# Antibody Fv variants against a Rhodopseudomonas toxin

The starting design was an antibody Fv that sat against a largely helical surface of a Rhodopseudomonas toxin, using CDR-H3, CDR-L1 and CDR-L2.

Target sequence, possibly one domain of the toxin: MAHNRRISPKARVDLDAIWSFIAADSEKAADAMIEQITAAFAMLTDNPNAGRLRPEISAAVRSFPVKRYLIFYVAEASGIKIIRVLHGRQDRSRQDLAP

Starting design: VH: EVQLVESGGGLVKPGGSLRLSCAASGFTFSKYAMHWVRQTPEKRLEWVATISNDGSTTYFPDSVKGRFTISRDNAKNSLYLQMNSLRAEDTAVYYCARELRGSSPWSAAILDVWGQGTTVTVSS VL: DIVMTQTPLSLSVTPGQPASISCKSSQRVLDFIGSSILNWYLQKPGQSPQLLIYYVSVRFSGVPDRFSGSGSGTDFTLKISRVEAEDVGVYYCMQSSETPLTFGGGTKVEIK

Structure prediction before any mutation:
């Protein structure tokens, strides 16, 4: 089986934080948001160039929006690597977004 | 202070039954999935059971499936393990453990809080 | 079932020296979204296990930065950059990516 997608440890923590934030009001809504974000992971695995290049962060990093969140990822030879999933207004350092 | 306290361990003959309890305090028990993990005399750790936060879903390894039942009472902040048809290989220290909250069904069984354990000995 | 194999079975380490523990799985440790759910626990003498690291490399709250985790696929490593007396105990890896959840056999760390 080809491995078309990897999620960094930091991105996995990002998903947990997104879920927990929304789940304070509605666990159903939190689950739905995570499903939308992870569905986008599947789409980006098949379409790695769909996201916008972010050369101000790194030559290889792309971003893709899902609602108020941005998926930061890089294309790899056999798929993608999800670097971070951040709210659109969060502060970001280049170290946090390095592939 | 988050605490988990197990009780109900003891000596039981093969084929017997035993019910373990775990009292939770210091957190909103009803929001957390819970687990039982046992440690054999050889110091191996073995997962025994999982129960979802609302009690609607349970999971077991084949070694105990059909013999053990996990349940919870969220009003009493209590977790239970009913063990039937006990065998010598069920001899262990039994821990209850709390799962770190995360997305469902994407939750990981990351066990951030463990109780002190209660000892079950199955012997003739 | 995913079998988790730890090496070595025991380590005797001079205080202040590094230690490295290997955990190898019989199958890739990946869940359906591509995350490796590989955790490390420490059981100090006379205590219950405590979480050190989750998601391969994320330190749990309060865990000193001398502990680090790495790896992917089937090969995972826990490193202690400078072993201290309080680090004595048995270290276990655990995969939570699929049921049944399985632990490694443990690595005992002692001070010599």
């Amino acid at each position: 089986m080809a491995h078309n997608r990897r999620i960094s440890p930091k991105a996995r923590v990002d998903l947990d934080a997104i879920w927990s934030f929304i789940a304070a009001d509605s666990e159903k809504a939190a689950d739905a948001m995570i499903e939308q974000i992870t569905a986008a992971f599947a789409m980006l695995t098949d379409n790695p160039n769909a996201g916008r290049l972010r050369p101000e962060i790194s030559a290889a990093v792309r971003s893709f929006p899902v609602k108020r969140y941005l998926i930061f990822y890089v294309a790899e030879a056999s798929g993608i690597k999800i670097i971070r999933v951040l709210h659109g207004r969060q502060d970001r350092s280049r170290q946090d977004l390095a592939p | 202070e988050v605490q988990l306290v197990e009780s109900g361990g003891g000596l039981v003959k093969p084929g017997g039954s035993l019910r373990l309890s775990c009292a939770a305090s210091g957190f909103t028990f009803s929001k957390y999935a819970m687990h039982w993990v046992r440690q054999t005399p050889e110091k191996r750790l073995e997962w025994v059971a999982t129960i979802s936060n609302d009690g609607s879903t349970t999971y077991f390894p084949d070694s105990v499936k059909g013999r053990f039942t996990i349940s919870r009472d969220n009003a009493k902040n209590s977790l239970y393990l009913q063990m039937n048809s006990l065998r010598a290989e069920d001899t262990a220290v039994y821990y209850c453990a709390r799962e770190l909250r995360g997305s469902s069904p994407w939750s990981a069984a990351i066990l951030d809080v463990w109780g002190q354990g209660t000892t079950v000995t199955v012997s003739s | 079932d995913i079998v988790m194999t730890q090496t070595p079975l025991s380590l005797s380490v001079t205080p202040g020296q590094p230690a490295s523990i290997s955990c190898k799985s019989s199958q890739r440790v990946l869940d359906f979204i591509g995350s490796s759910i590989l955790n490390w626990y420490l059981q100090k003498p006379g205590q219950s296990p405590q979480l050190l690291i989750y998601y391969v490399s994320v330190r749990f709250s309060g865990v000193p930065d001398r502990f680090s985790g790495s790896g992917s696929g089937t090969d995972f490593t826990l490193k202690i950059s400078r072993v201290e007396a309080e680090d004595v105990g048995v270290y276990y890896c655990m995969q939570s990516s699929e049921t049944p959840l399985t632990f490694g056999g443990g690595t005992k760390v002692e001070i010599k």

Numbering is sequential along each chain; binder residues are marked VH or VL, and unmarked residues are the target's. In CDR-H3, VH R101 and VH S103 lay against W19, the arginine also pairing with E27. In CDR-L1, the backbone of VL 32–34 hydrogen-bonded to a strand at R5 and I7. In CDR-L2, VL Y55 covered P9, R12, V13 and D16. All structures and binding effects here came from computation, not measurement.

1. VH S107R with VL G34Q was predicted to be harmful. The glycine's backbone hydrogen bond to I7 disappeared, as did those from VL F32 and VL I33 to R5, while VH R107 found no lasting partner. The loop may need glycine to lie along the strand, though neither substitution was tested alone.

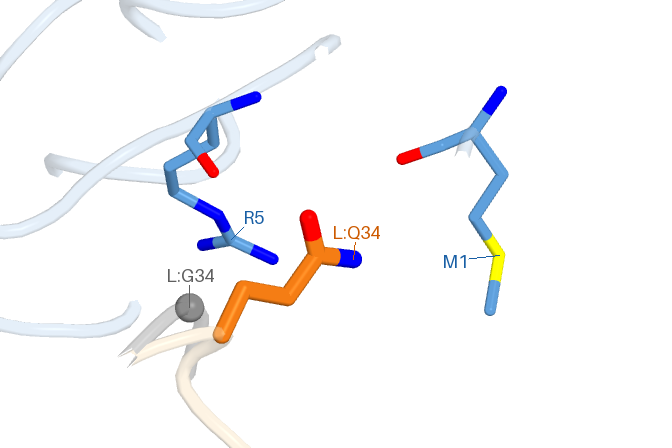
VL G34Q near M1 and R5, with the old side chain gray, the new one orange and target residues blue. In every panel, a dashed line is a polar contact in that particular model; the text counts only contacts that most of the models share.

2. VH N53S with VL I33L was predicted to be harmless but brought no gain, and was not kept. Leucine still touched T38 and exchanged R5 and I7 for R12. CDR-H2 lost a faint contact with E27, and VH S104 settled against W19.

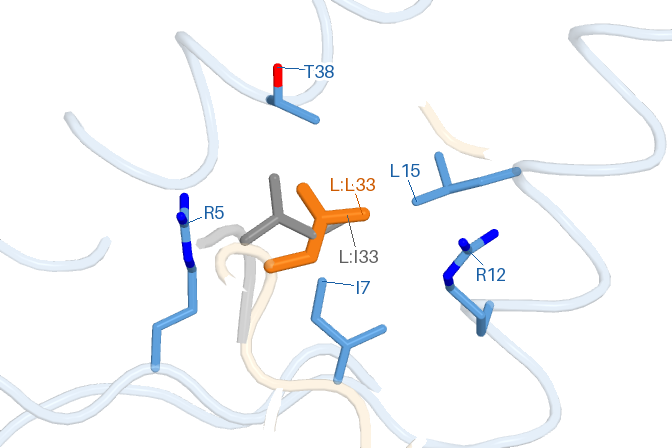
VL I33L with R5, I7, R12, L15 and T38.

3. VH G102S with VH S104D came out far behind in the prediction. Both original residues had only grazed W19, and the variant could not be placed reliably. Serine may have crowded the loop, or aspartate may have been repelled by target D31.

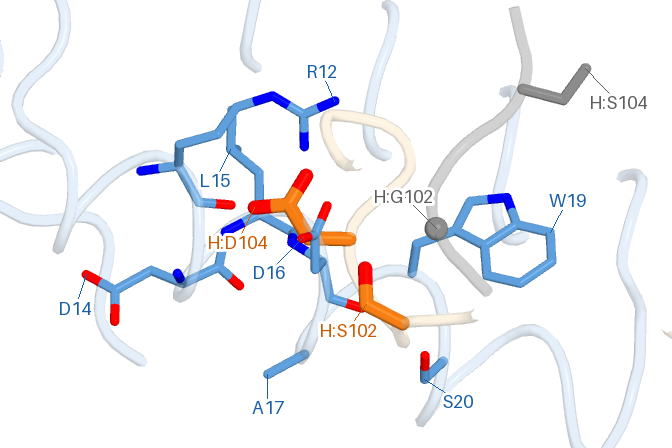
VH S104D and VH G102S laid onto the earlier pose, near R12, D16, W19 and S20.

4. VL F32Q with VL I33D was predicted to be severely damaging, leaving no credible complex. Both positions had bonded to R5 through their backbones, and the isoleucine had rested on I7 and T38, a setting probably ill suited to a charge.

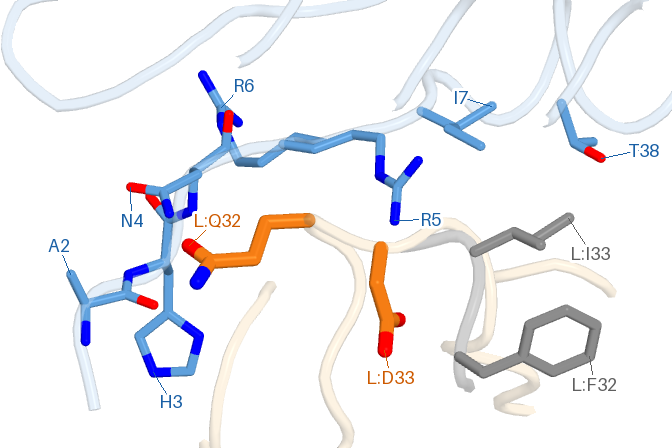
VL I33D and VL F32Q laid onto the earlier pose, near R5, I7 and T38.

5. VH R101Y, VH W106Y, VL L30I and VL I33L together came out level in the prediction and were not kept. VH Y101 exchanged W19 and the E27 salt bridge for D16, while VH Y106 retained the backbone bond to R12 and reached I34. VL L33 again met R12 and T38, VL I30 lost a marginal contact with target H3, and VH S104 replaced VH S103 against W19. Gains and losses may have cancelled.

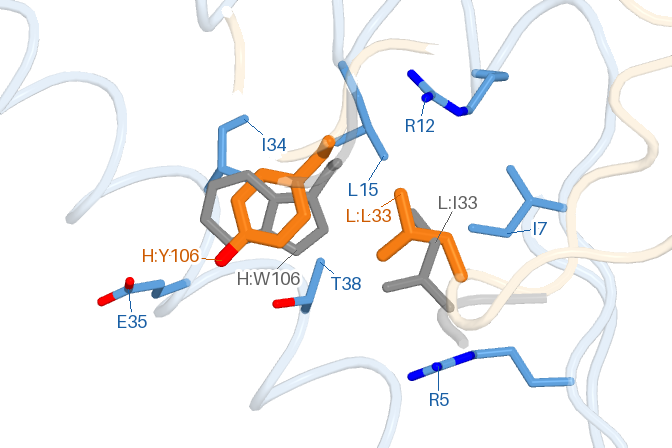
VL I33L and VH W106Y with I7, R12, I34 and T38.

6. VL R28I with VL S35R was predicted to be very harmful, and no dependable pose emerged. VL R28 had merely brushed target H3, whereas VL S35 had sat against R12, where a second arginine would plausibly bring crowding and repulsion.

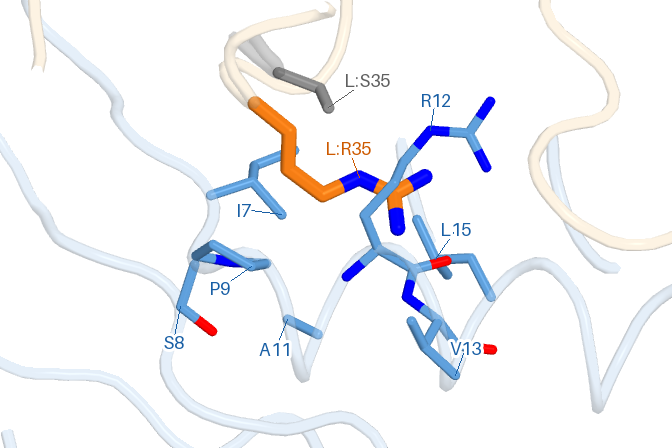
VL S35R laid onto the earlier pose, near I7, P9 and R12.

7. VH S103R with VL P100S fell far behind in the prediction, its placement uncertain. The serine had fitted against W19 and I34, while the CDR-L3 proline had no stable contact. A long cation may not suit that hydrophobic spot, although losing proline could also have altered CDR-L3.

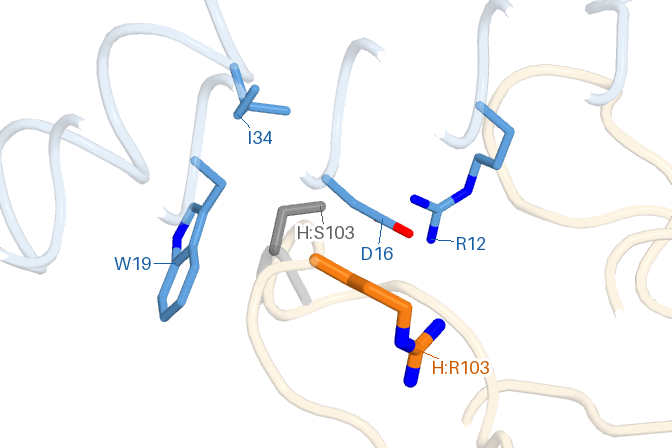
VH S103R laid onto the earlier pose, near R12, D16, W19 and I34.

8. VH S103K with VL Y55F was predicted to be highly damaging and gave no reliable complex. It put another cation at the position beside W19 and removed the hydroxyl from a tyrosine that had hydrogen-bonded to R12 and D16. Either could have been responsible.

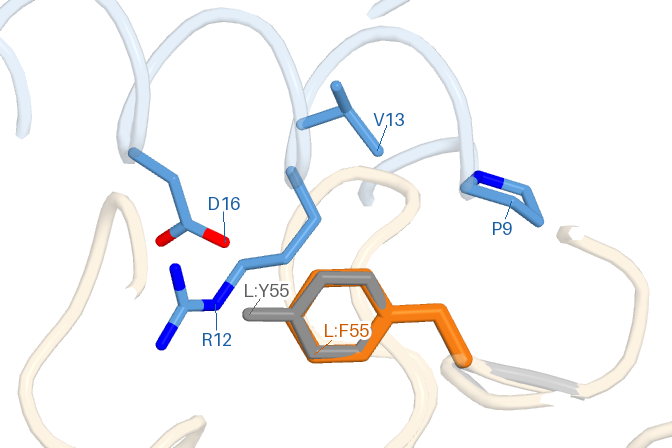
VL Y55F laid onto the earlier pose, near P9, R12, V13 and D16.

9. For VH N53H with VH S107D, the predicted harm was large and the pose unresolved. The original residues had only skimmed E27 and R12, respectively, so their contacts did not explain the loss.

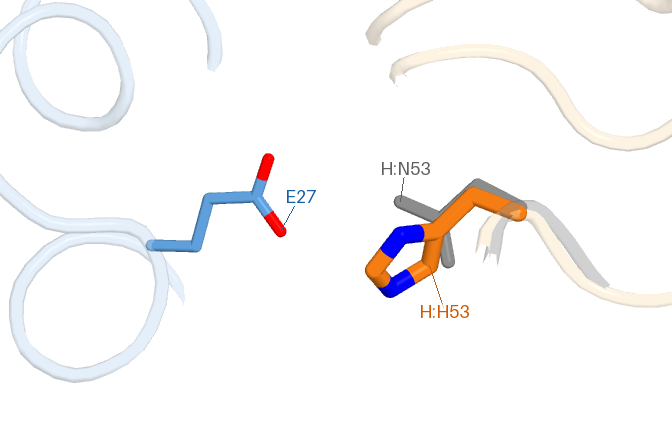
VH N53H laid onto the earlier pose, near E27.

10. VH R101Y with VL S35A came out ahead in the prediction and became the working design. Tyrosine again traded W19 and E27 for D16, and alanine stayed against R12. VL I33 reached F41, VH S104 took over W19 from VH S103, and VL G34 lost its bond to I7. Since variant 5 had included the tyrosine without gain, alanine may have helped by suiting the aliphatic stem of R12, but it was not isolated.

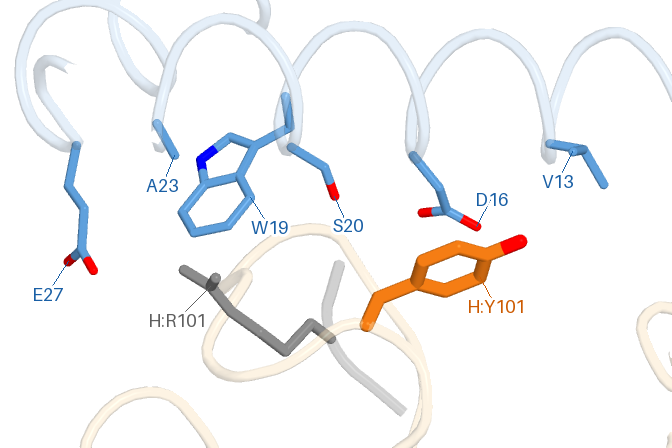
VH R101Y with D16, W19, S20 and E27.

11. VL D31S with VL Y55F was predicted to be severely harmful, with no trustworthy pose. In the working design, VL D31 formed a salt bridge with R12 and VL Y55 hydrogen-bonded to R12 and D16. Removing both polar groups probably left R12 poorly satisfied.

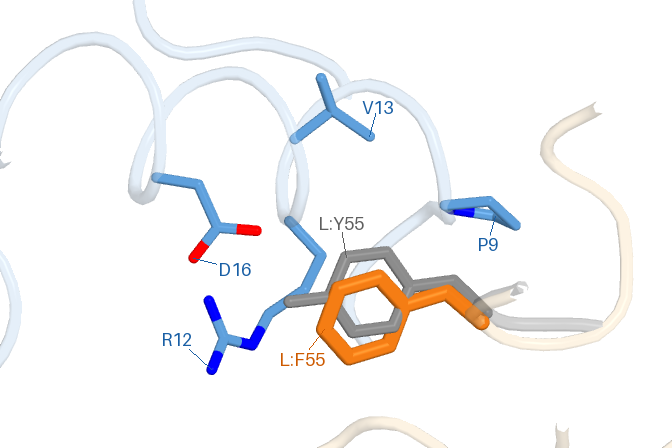
VL Y55F laid onto the earlier pose, near P9, R12, V13 and D16.

12. VL F32S with VL S36E was predicted to be helpful and was carried forward. VL S32 gave up the backbone bond to R5, and VL 36 had no lasting contact before or after. The benefit may have been indirect: VL G34 regained its bond to I7, and VH W106 came against target D31.

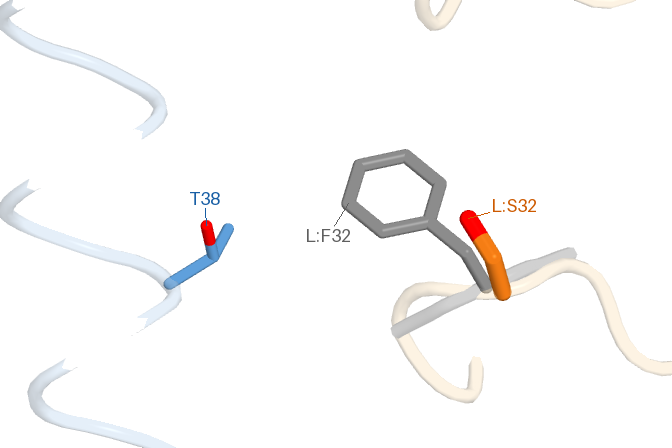
VL F32S with T38.

13. VH K31N with VL Y55W came out far behind in the prediction and could not be placed with confidence. The CDR-H1 lysine had formed a salt bridge with E27, which asparagine cannot do. Tryptophan may also have been unable to reproduce the tyrosine's fit at R12 and D16.

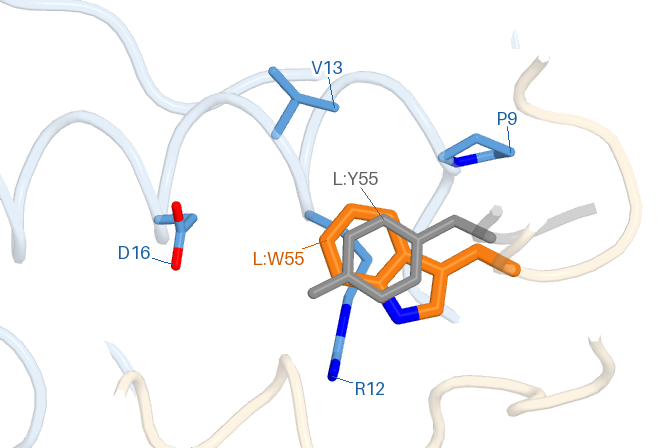
VL Y55W with P9, R12, V13 and D16.

14. VH S103D with VH S104Y was predicted to be tolerated, without displacing the working design. Tyrosine kept the W19 contact and added a hydrogen bond to D16. That perhaps offset the lost bond from VH S103 to E27 and the lost contact between VH P105 and W19.

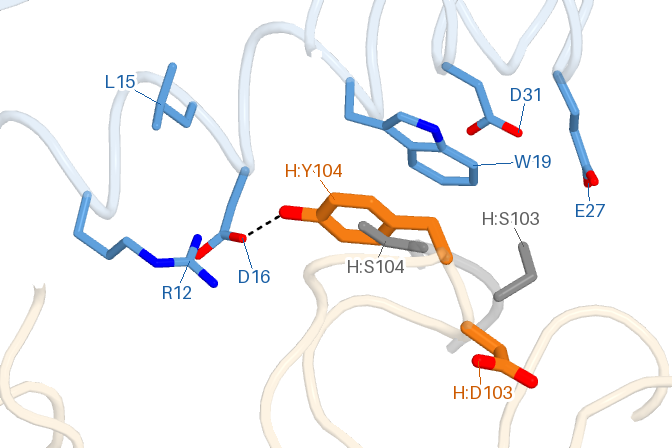
VH S104Y and VH S103D with target D16, W19, E27 and D31.

15. Combining VH K31H, VL I33L, VL A35E and VL Y55F was predicted to be very damaging, and no convincing complex formed. The variant removed the lysine paired with E27 and the hydroxyl near D16, and enlarged the small residue against R12. Leucine, tolerated earlier, seemed the least likely cause.

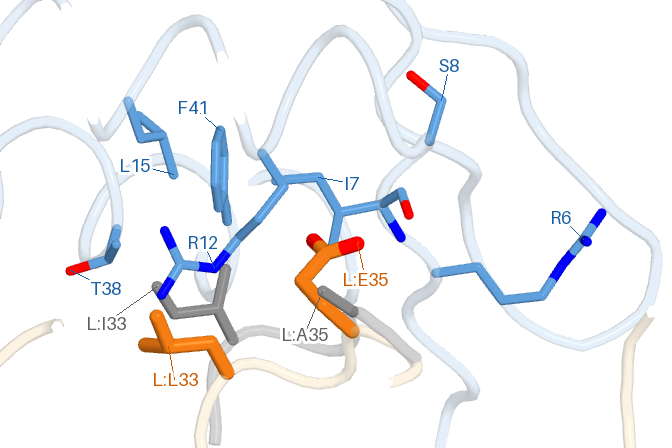
VL I33L and VL A35E laid onto the earlier pose, near I7, R12, L15, T38 and F41.

16. VH S103N, VL D31Q, VL I33L and VL G34V together fell far behind in the prediction, leaving the pose in doubt. The replaced residues had bonded to E27, R12, R5 and I7, respectively. Neutralizing the aspartate and putting a branched residue beside the strand were both plausible causes.

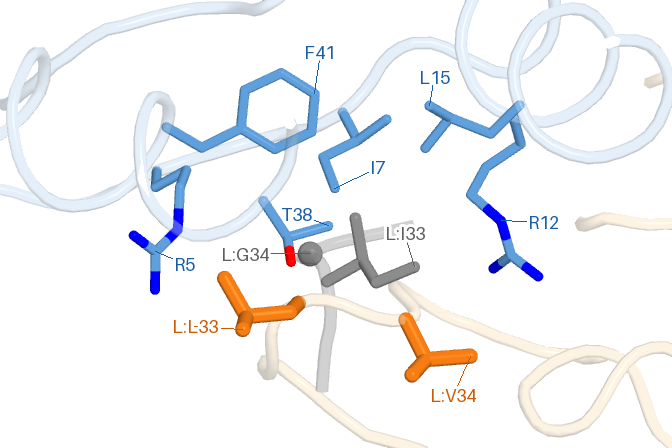
VL I33L and VL G34V with R5, I7, R12 and T38.

17. VH Y101R, VH W106F, VL I33F and VL G34D were jointly predicted to be harmful, despite salt bridges from VH R101 to E27 and VL D34 to R5. VH F106 kept the R12 backbone bond but lost the packing against target W19, D31, I34 and E35. VL F33 gained I34 but left R5, I7 and F41. The bonds from VL G34 to I7 and VH S103 to E27 also went, and the new charge pairs apparently could not compensate.

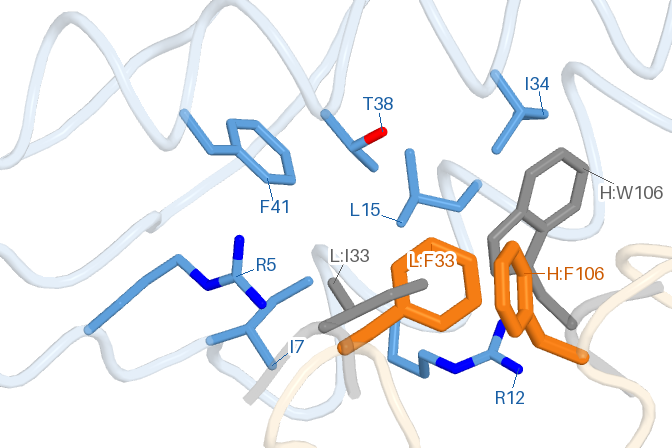
VL I33F and VH W106F with R12, L15, I34, T38 and F41.

18. VH S104G, VH W106V, VL I33L and VL T99R were predicted to be advantageous together and were kept. Valine retained the R12 backbone bond and contact with W19 and I34, while leucine held R12, L15 and T38. VH G104 and VH P105 released W19, VH Y101 moved from D16 onto W19 and S20, and VH N53 bonded to E27. VL R99 made no lasting contact. Smaller residues may have let CDR-H3 reseat, though no single substitution could be credited.

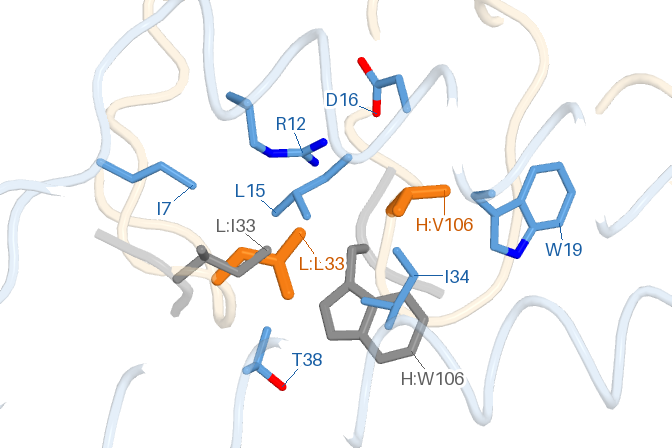
VL I33L and VH W106V with R12, L15, W19, I34 and T38.

Variant 18 was the best overall, with a confidently modelled interface and predicted binding far ahead of the start. It carried R101Y, S104G and W106V in VH, and F32S, I33L, S35A, S36E and T99R in VL.

Final design: VH: EVQLVESGGGLVKPGGSLRLSCAASGFTFSKYAMHWVRQTPEKRLEWVATISNDGSTTYFPDSVKGRFTISRDNAKNSLYLQMNSLRAEDTAVYYCARELYGSGPVSAAILDVWGQGTTVTVSS VL: DIVMTQTPLSLSVTPGQPASISCKSSQRVLDSLGAEILNWYLQKPGQSPQLLIYYVSVRFSGVPDRFSGSGSGTDFTLKISRVEAEDVGVYYCMQSSERPLTFGGGTKVEIK

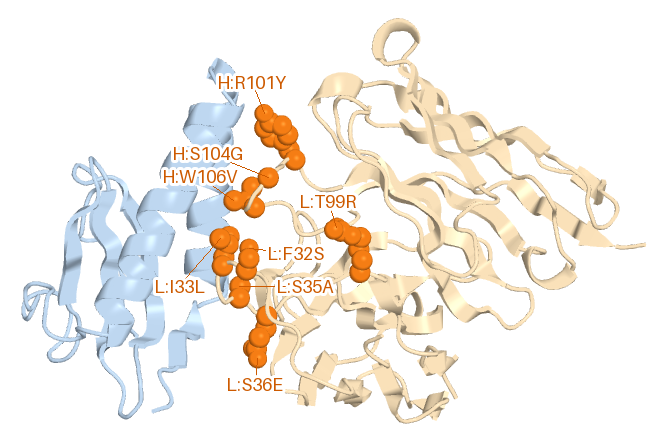
The final complex, with the target pale blue, the binder pale orange and side chains that differ from the start as orange spheres.

The predictions favored surrounding R12 with an aspartate at VL 31, an aliphatic residue at VL 33, a small one at VL 35 and the backbone of VH 106. They favored tyrosine at VL 55, bonding to R12 and D16, with VL V58 covering P9 and V13. Around W19 and I34, the preferred combination was tyrosine at VH 101 and a compact serine, glycine, proline and valine at VH 103–106, with VH N53 and VH S103 offering hydrogen bonds to E27.

Because substitutions always came in groups, the cautions are inferences. The predictions disfavored variants that replaced VL D31, VL G34 or VL Y55, or that introduced charge at VL 33, VL 35 or VH 107, or a long cation at VH 103.